Minibinder substitutions against a DUF1801 domain-containing protein from Actinomycetes

Target sequence: MSNEHEPDIQAWLAGLGEKQRDEAEALVALVNTADPRIQQAVKWGRITFTVENRWHDWLCGISAAKTGVRLVFHKGVLLDDPDGLLTGSARYVREIPAQRAIGHPDAIRALIHSALTHQTDMLDRP

Starting binder sequence: LARIIRHATYEEHDRLIERYPPARLLPLAEEVLAILYAEQAARPSAETRSRIQKITDFYITLEWPDLDDRADAAQ

Computed backbone of the complex, before any changes:
């Protein structure tokens, strides 16, 4: 138990079906390997990650849907994605299916480091 | 409602997200962003930049996959 948000995280995970819970747990473990400063909480009904309590400086999070569990990069449009892992056509947000992310741990850590670099960047769009 | 979105605090935005579906709020947030970007281009200011950031944060929250797509599990 590494932080005050852990009971909320466990409750969120317990609410998922077994396969989705296994995937979400694997994603949580993977994200936490990217940087020792990473914190996690349930915000906006989802597992949300940040550093230094900056929850509106958007790093990444986890969504669970009927079609699968996804790693979500809120500022995904800003990220370098040399391996072509990001999906989605939303204005800002990009996502990666959990099984794809789990299969590419080094690339996912690189995306998280890129997201940390851009965490305070504005999403300037004319 | 668009005027409320434009001038709201983060806490007030969170309450709007609980009351209204994203399909209702997203077009209004887009309208507000377009207005704020035009204002910033014409008269750059820290206040307008800060407001753009808040509306962008609202938009990002609305773009996050819908909770009703979550698989049913014991809650």
């Amino acid at each position: 138990m590494s932080n005050e948000h852990e009971p909320d995280i466990q409750a969120w995970l317990a609410g998922l079906g077994e396969k989705q819970r296994d995937e979400a747990e694997a994603l949580v473990a993977l994200v936490n390997t990217a940087d020792p400063r990473i914190q996690q909480a349930v915000k906006w009904g989802r597992i949300t990650f940040t550093v230094e309590n900056r929850w509106h400086d958007w790093l990444c999070g986890i969504s669970a849907a009927k079609t699968g569990v996804r790693l979500v990069f809120h500022k995904g449009v800003l990220l370098d994605d040399p391996d072509g892992l990001l999906t989605g056509s939303a204005r800002y947000v990009r996502e990666i299916p959990a099984q794809r992310a789990i299969g590419h741990p080094d690339a996912i850590r690189a995306l998280i480091h890129s997201a940390l670099t851009h965490q305070t960047d504005m999403l300037d769009r004319p | 409602l668009a005027r409320i979105i434009r001038h709201a605090t983060y806490e007030e935005h969170d309450r709007l997200i609980e009351r209204y579906p994203p399909a209702r709020l997203l077009p209004l947030a887009e309208e507000v962003l377009a207005i704020l970007y035009a204002e910033q281009a014409a008269r750059p200011s820290a206040e307008t930049r800060s407001r753009i950031q808040k509306i962008t944060d609202f938009y990002i929250t609305l773009e996050w996959p819908d909770l009703d797509d979550r698989a049913d599990a014991a809650q």

The site combined strand residues of the target, including Arg46, Ser63 and Val72, with loops carrying its Trp44, His56, Trp58, His74, Ala90 to Val93 and Met122 to Arg125. The 75-residue binder met this surface mainly through helix 4, with further contacts from helices 2 and 3.

All structures and binding effects described here were computed, and none was measured. Each step was made on the best design so far, called the current lead, and compared with it. Residues belong to the binder unless assigned to the target.

Step 1. Phenylalanine went in place of Tyr37 in helix 3, and asparagine in place of Asp72 in helix 4. The tyrosine had hydrogen-bonded to the backbone of target Leu123 and rested on target Asp124, while the aspartate had no lasting contact. The pair ranked level with the current lead and was dropped. Phe37 lay along target Asp124 to Pro126 and Asn72 reached target Ala65, so new packing may have offset the lost hydrogen bond.

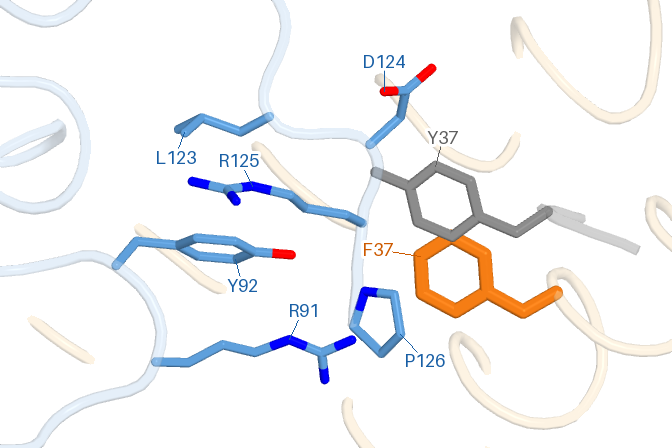
Phenylalanine (orange) in place of Tyr37 (gray), with target residues in blue, including Leu123 to Pro126. In every panel, a dashed line is a polar contact in that particular model; the discussion ignores those that don't recur across predictions.

Step 2. Lysine was put in place of Arg49, a helix 4 residue lying against target Met122. Predicted binding was essentially unchanged, and arginine stayed. Lysine covered the same methionine, presumably because both side chains offer a long aliphatic stem.

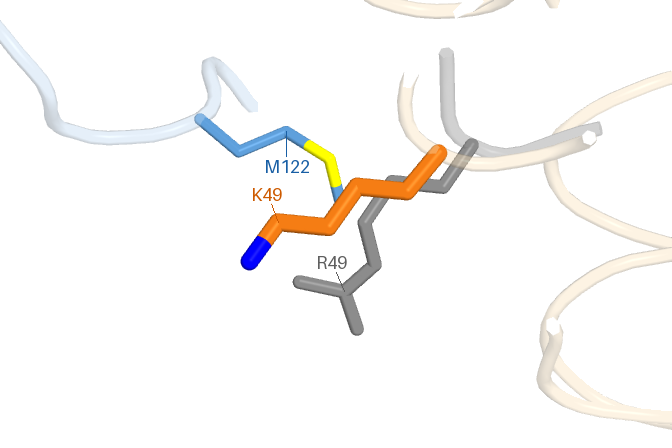
Lysine in place of Arg49, beside target Met122.

Step 3. Phenylalanine was tried in place of Leu67 in helix 4, which had only grazed target Gly45. The substitution was computed to be neutral and was not kept. The ring found no stable partner, so its extra hydrophobic surface apparently went unused.

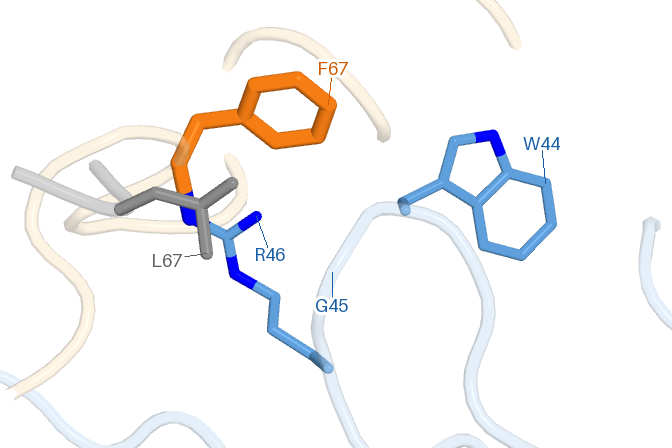
Phenylalanine in place of Leu67, with target Trp44, Gly45 and Arg46.

Step 4. Aspartate went in place of Glu30 in helix 3, and methionine in place of Asp57 in helix 4. Glu30 had hardly reached target Arg91, whereas Asp57 had packed on target His56 and Trp58 and hydrogen-bonded to the latter. The design ranked about the same and was set aside. Asp30 formed salt bridges with target Arg91 and Arg125, and Met57 kept the packing without the hydrogen bond. Gains and losses may have cancelled.

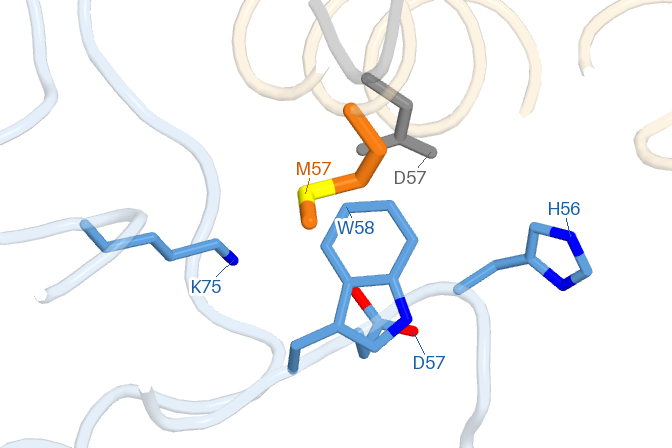
Methionine in place of Asp57, near target His56 and Trp58.

Step 5. Leucine was put in place of Pro65 in helix 4. The proline had packed on target Ser63 and Val72, with a backbone hydrogen bond to target Arg46. This design was predicted to bind far better and became the current lead. The pose shifted: Leu65 lay against target Arg46, Leu67 reached target Val93, and Asp68 gained a salt bridge to target Arg46 and a hydrogen bond to target Ser63. Proline restricts the backbone and lacks an amide hydrogen, so removing it probably let this stretch settle into a closer fit.

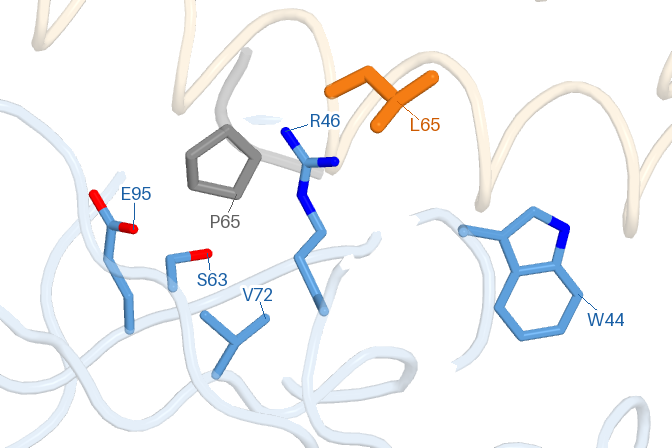
Leucine in place of Pro65, with target Arg46, Ser63 and Val72.

Step 6. Lysine went in place of Arg49, by now only brushing target Met122, and valine in place of Leu65, which packed on target Arg46. Together they were predicted to be tolerated, without a gain, and neither was kept. Lys49 rested on the methionine, while Val65 scarcely reached the arginine. This suggested that the earlier gain owed more to losing proline than to leucine's own packing.

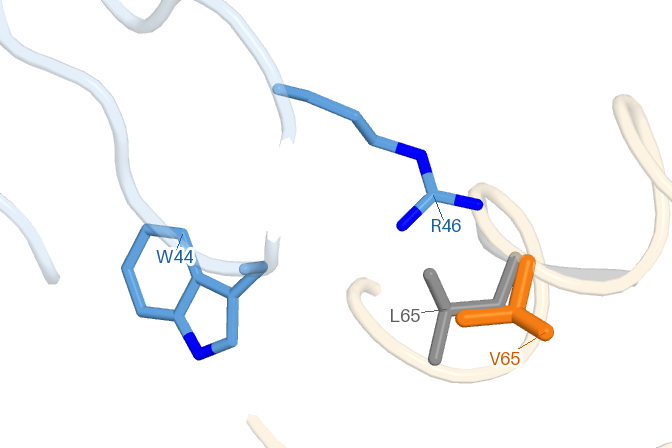
Valine in place of Leu65, near target Trp44 and Arg46.

Step 7. Aspartate was put in place of Glu63, and threonine in place of Leu65, both in helix 4. The glutamate had packed on the target's Ala90 to Val93 loop and hydrogen-bonded along its backbone, and the leucine had rested on target Arg46. The pair ranked worse and was discarded. Of those backbone bonds, the shorter Asp63 kept only the one to target Tyr92, while Thr65 hydrogen-bonded to target Arg46. Either the reduced reach or the polar, helix-disfavoring threonine could have been responsible.

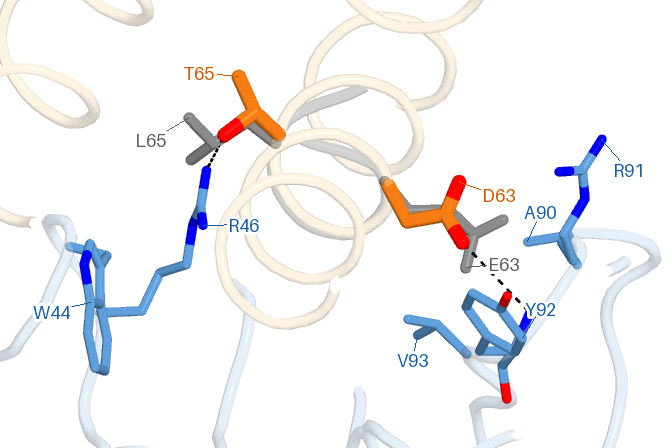
Aspartate in place of Glu63 and threonine in place of Leu65, with target Arg46 and Ala90 to Val93.

Step 8. Tryptophan was tried in place of Tyr10, which packed on target His56 from helix 2. The ranking barely moved, and tyrosine remained. Tryptophan met the same histidine, so either ring seemed sufficient.

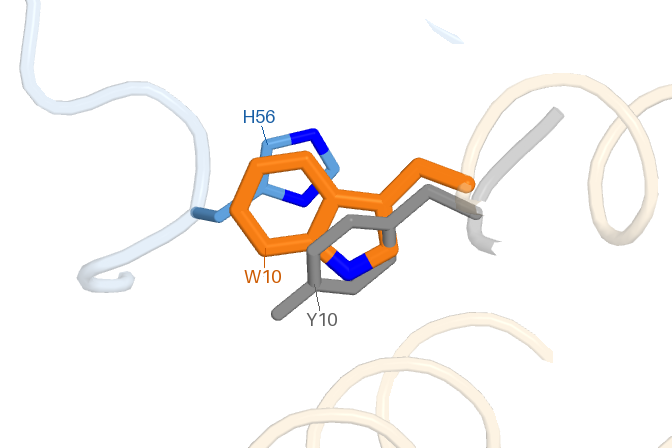
Tryptophan in place of Tyr10, beside target His56.

Step 9. Phenylalanine went in place of Leu33 in helix 3, which lightly touched target Arg91 and Tyr92, and lysine in place of Glu63, which bonded to the backbone of that loop. The combination was computed to be neutral and was not adopted. Phe33 stayed peripheral, and Lys63 packed only on target Ala90. The glutamate's hydrogen bonds thus appeared dispensable here, perhaps offset by a new salt bridge from Glu30 to target Arg91.

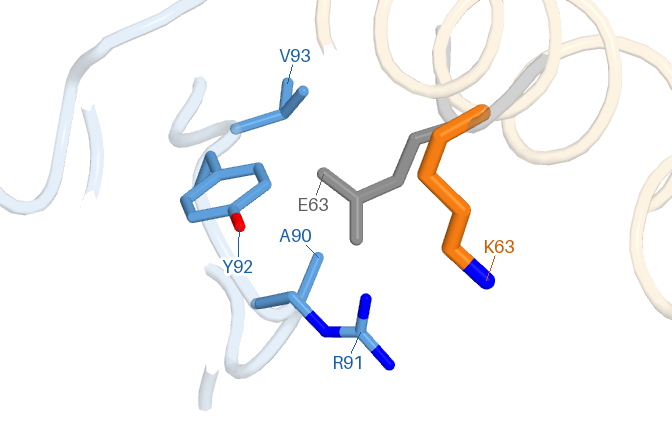
Lysine in place of Glu63, with target Ala90 to Val93.

Step 10. Histidine was put in place of Ile60, and asparagine in place of Asp68, both in helix 4. The isoleucine had sat among target Trp58, His74, Tyr92 and Leu123. The aspartate had formed salt bridges with target Arg46 and Arg70 and a hydrogen bond with target Ser63. The design was predicted to bind far worse and was rejected. His60 hydrogen-bonded to target His74 but left target Trp58, and Asn68 merely packed on target Arg46. Polarity in a largely hydrophobic patch and the loss of charge pairing were both plausible causes, which this step could not separate.

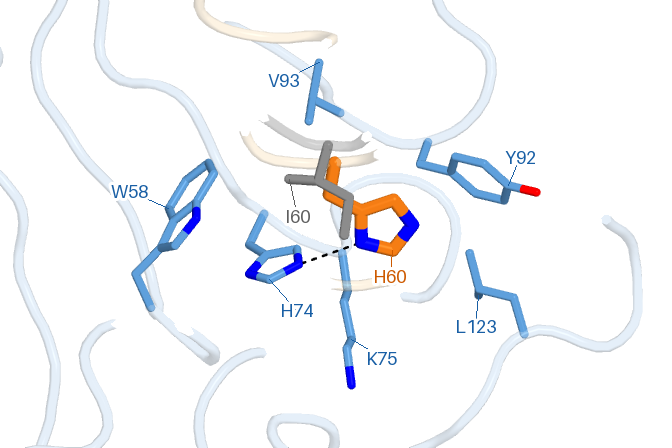
Histidine in place of Ile60, among target Trp58, His74, Tyr92 and Leu123.

Step 11. Serine went in place of Gln53, a helix 4 residue in faint contact with target Met122. Predicted binding held steady, and glutamine was retained. Serine made no persistent contact, suggesting that the faint one had contributed little in this design.

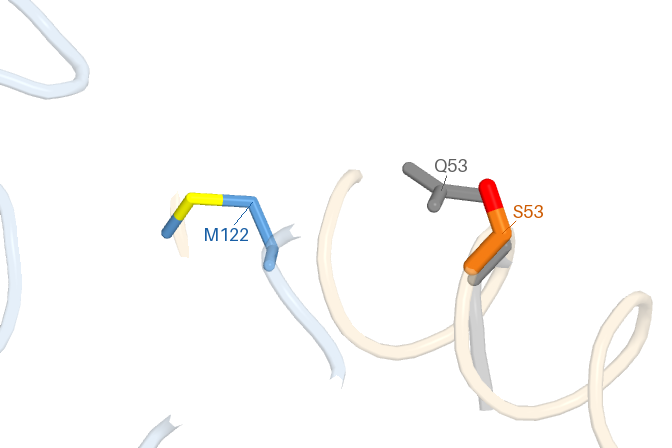
Serine in place of Gln53, near target Met122.

Step 12. Aspartate was tried in place of Tyr59 in helix 4, whose ring lay on target Arg91 and Tyr92. It ranked alongside the current lead and was not carried forward. Asp59 packed on and hydrogen-bonded to target Tyr92, while Glu30 paired with target Arg91 and Arg125. Polar contacts may have made up for the missing ring.

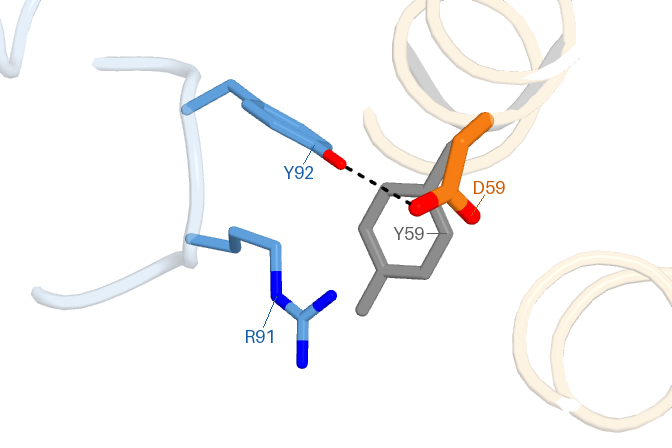
Aspartate in place of Tyr59, with target Arg91 and Tyr92.

Step 13. Histidine went in place of Arg49, which skimmed target Met122, and aspartate in place of Thr56, which packed on target Tyr92 and Leu123 from helix 4. The pair was computed to be unfavorable and was dropped. His49 lay against the methionine, while Asp56 kept the leucine contact but lost the tyrosine. A charge beside these hydrophobic side chains was the likelier cost, although neither substitution was tested alone.

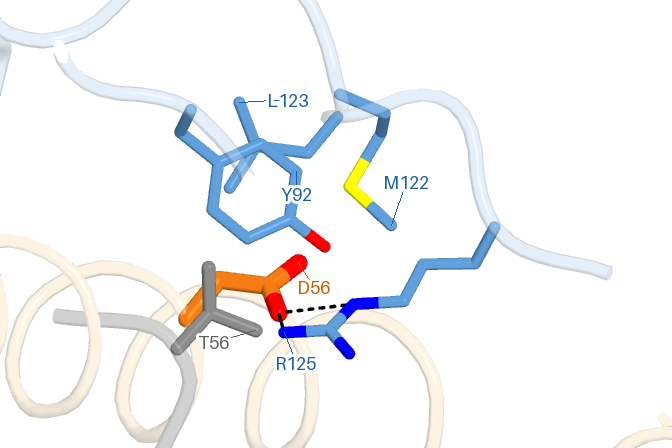
Aspartate in place of Thr56, with target Tyr92, Met122 and Leu123.

Step 14. Aspartate was again put in place of Tyr59, which packed on target Arg91 and Tyr92. Glutamine went in place of Asp68, the partner of target Arg46, Ser63 and Arg70. This combination was predicted to be damaging and was not kept. Asp59 gained a salt bridge to target Arg91, and Gln68 hydrogen-bonded to target Arg46 but could form no salt bridge. Since Asp59 alone had been neutral, the loss of charge at position 68 was the probable cause.

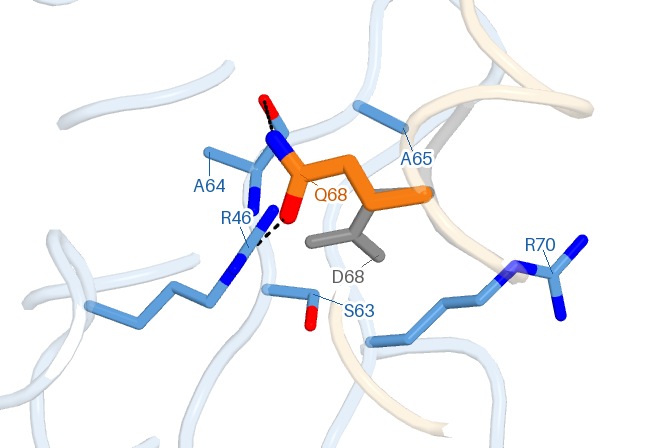
Glutamine in place of Asp68, with target Arg46, Ser63, Ala65 and Arg70.

Step 15. Leucine went in place of Asp57, which packed on target His56 and hydrogen-bonded to target Trp58. Asparagine went in place of Asp72, which by now touched target Ala65 and Lys66 and bonded to the lysine's backbone. The design ranked better and became the current lead, with both substitutions. Leu57 packed on target His56, and Asn72 kept the alanine contact and backbone bond. In helix 2, Asp14 gained a hydrogen bond to target His56 and Ile17 reached target Trp44. Shedding charge at the interface may have helped, but related substitutions had been neutral in steps 1 and 4, before the pose shifted, and neither could be credited alone.

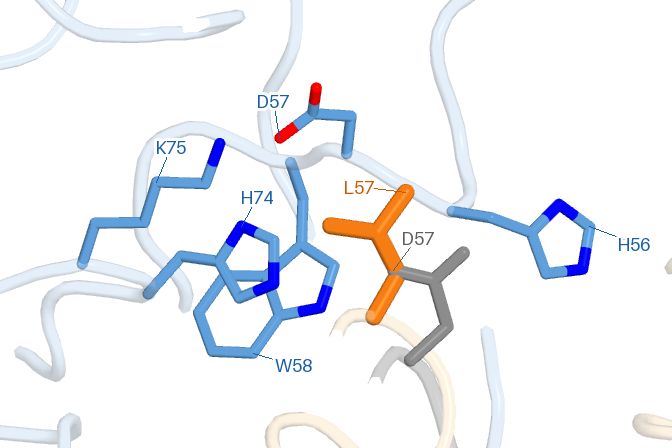
Leucine in place of Asp57, with target His56, Trp58 and His74.

Step 16. Threonine was put in place of Gln53, which now packed on target Met122. Binding was predicted to be worse, so glutamine stayed. Thr53 left the methionine and only grazed target Asp124. Serine had been tolerated in an earlier design, so either the methionine contact had grown in importance or the branched threonine suited the helix poorly.

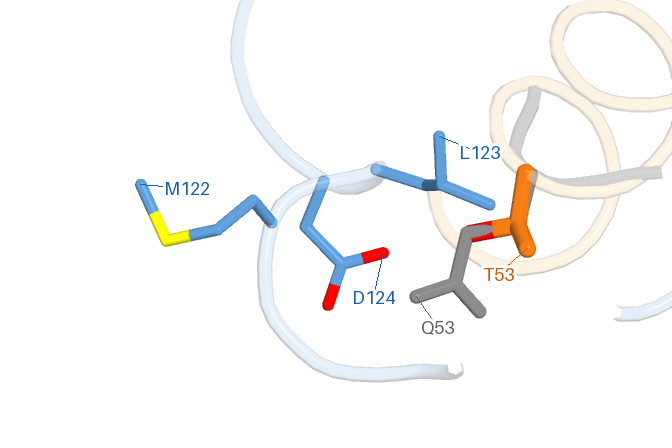
Threonine in place of Gln53, near target Met122 to Asp124.

Step 17. Methionine was tried in place of Ile60, which rested on target His74 and Tyr92. The substitution was computed to be unfavorable and was discarded. Met60 kept those partners and added target Lys75 and Leu123, so the contacts did not explain the result. A compact, branched side chain may simply have fitted better than a flexible one.

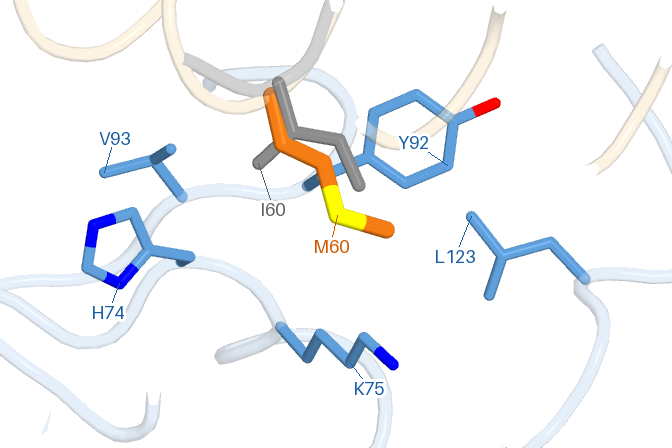
Methionine in place of Ile60, among target His74, Lys75, Tyr92 and Leu123.

Step 18. Tryptophan went in place of Tyr59, which still lay on target Arg91 and Tyr92. It made no appreciable difference to the ranking and was not adopted. Trp59 kept the tyrosine contact and traded target Arg91 for target Pro126, apparently an even exchange.

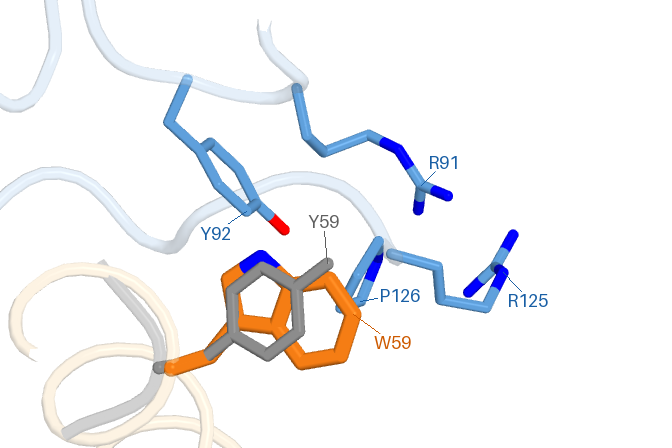
Tryptophan in place of Tyr59, with target Arg91, Tyr92 and Pro126.

The best design overall came from step 15, with leucine in place of both Asp57 and Pro65 and asparagine in place of Asp72. It ranked far better than the starting binder, and its interface was predicted with confidence.

Final binder sequence: LARIIRHATYEEHDRLIERYPPARLLPLAEEVLAILYAEQAARPSAETRSRIQKITLFYITLEWLDLDDRANAAQ

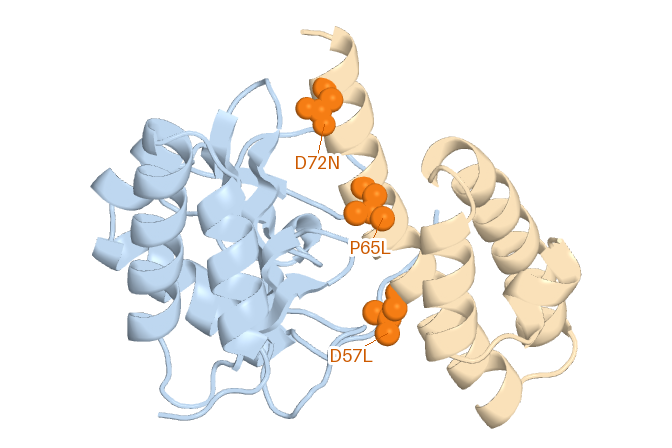
The whole final complex, with the target in pale blue, the binder in pale orange and the side chains that differ from the start as orange spheres.

Against this target, the predictions favored an interface carried by helix 4. They preferred isoleucine at position 60 against target His74 and Tyr92, and leucine or valine at 65 near target Arg46. An aspartate at 68, pairing with that arginine, also appeared important. Trp64 lay against target Arg46, Trp58 and Val72, but was never varied. Uncharged Thr56 seemed to suit target Tyr92 and Leu123, Gln53 covered target Met122, and Leu57 and Asn72 were favored as a pair. Positions 10, 49 and 59 accepted alternatives without gain.

The predictions argued most clearly against proline at 65, methionine at 60 and threonine at 53. With less certainty, because they came in pairs, they also disfavored histidine at 60, a neutral amide at 68, aspartate at 56, and aspartate at 63 combined with threonine at 65.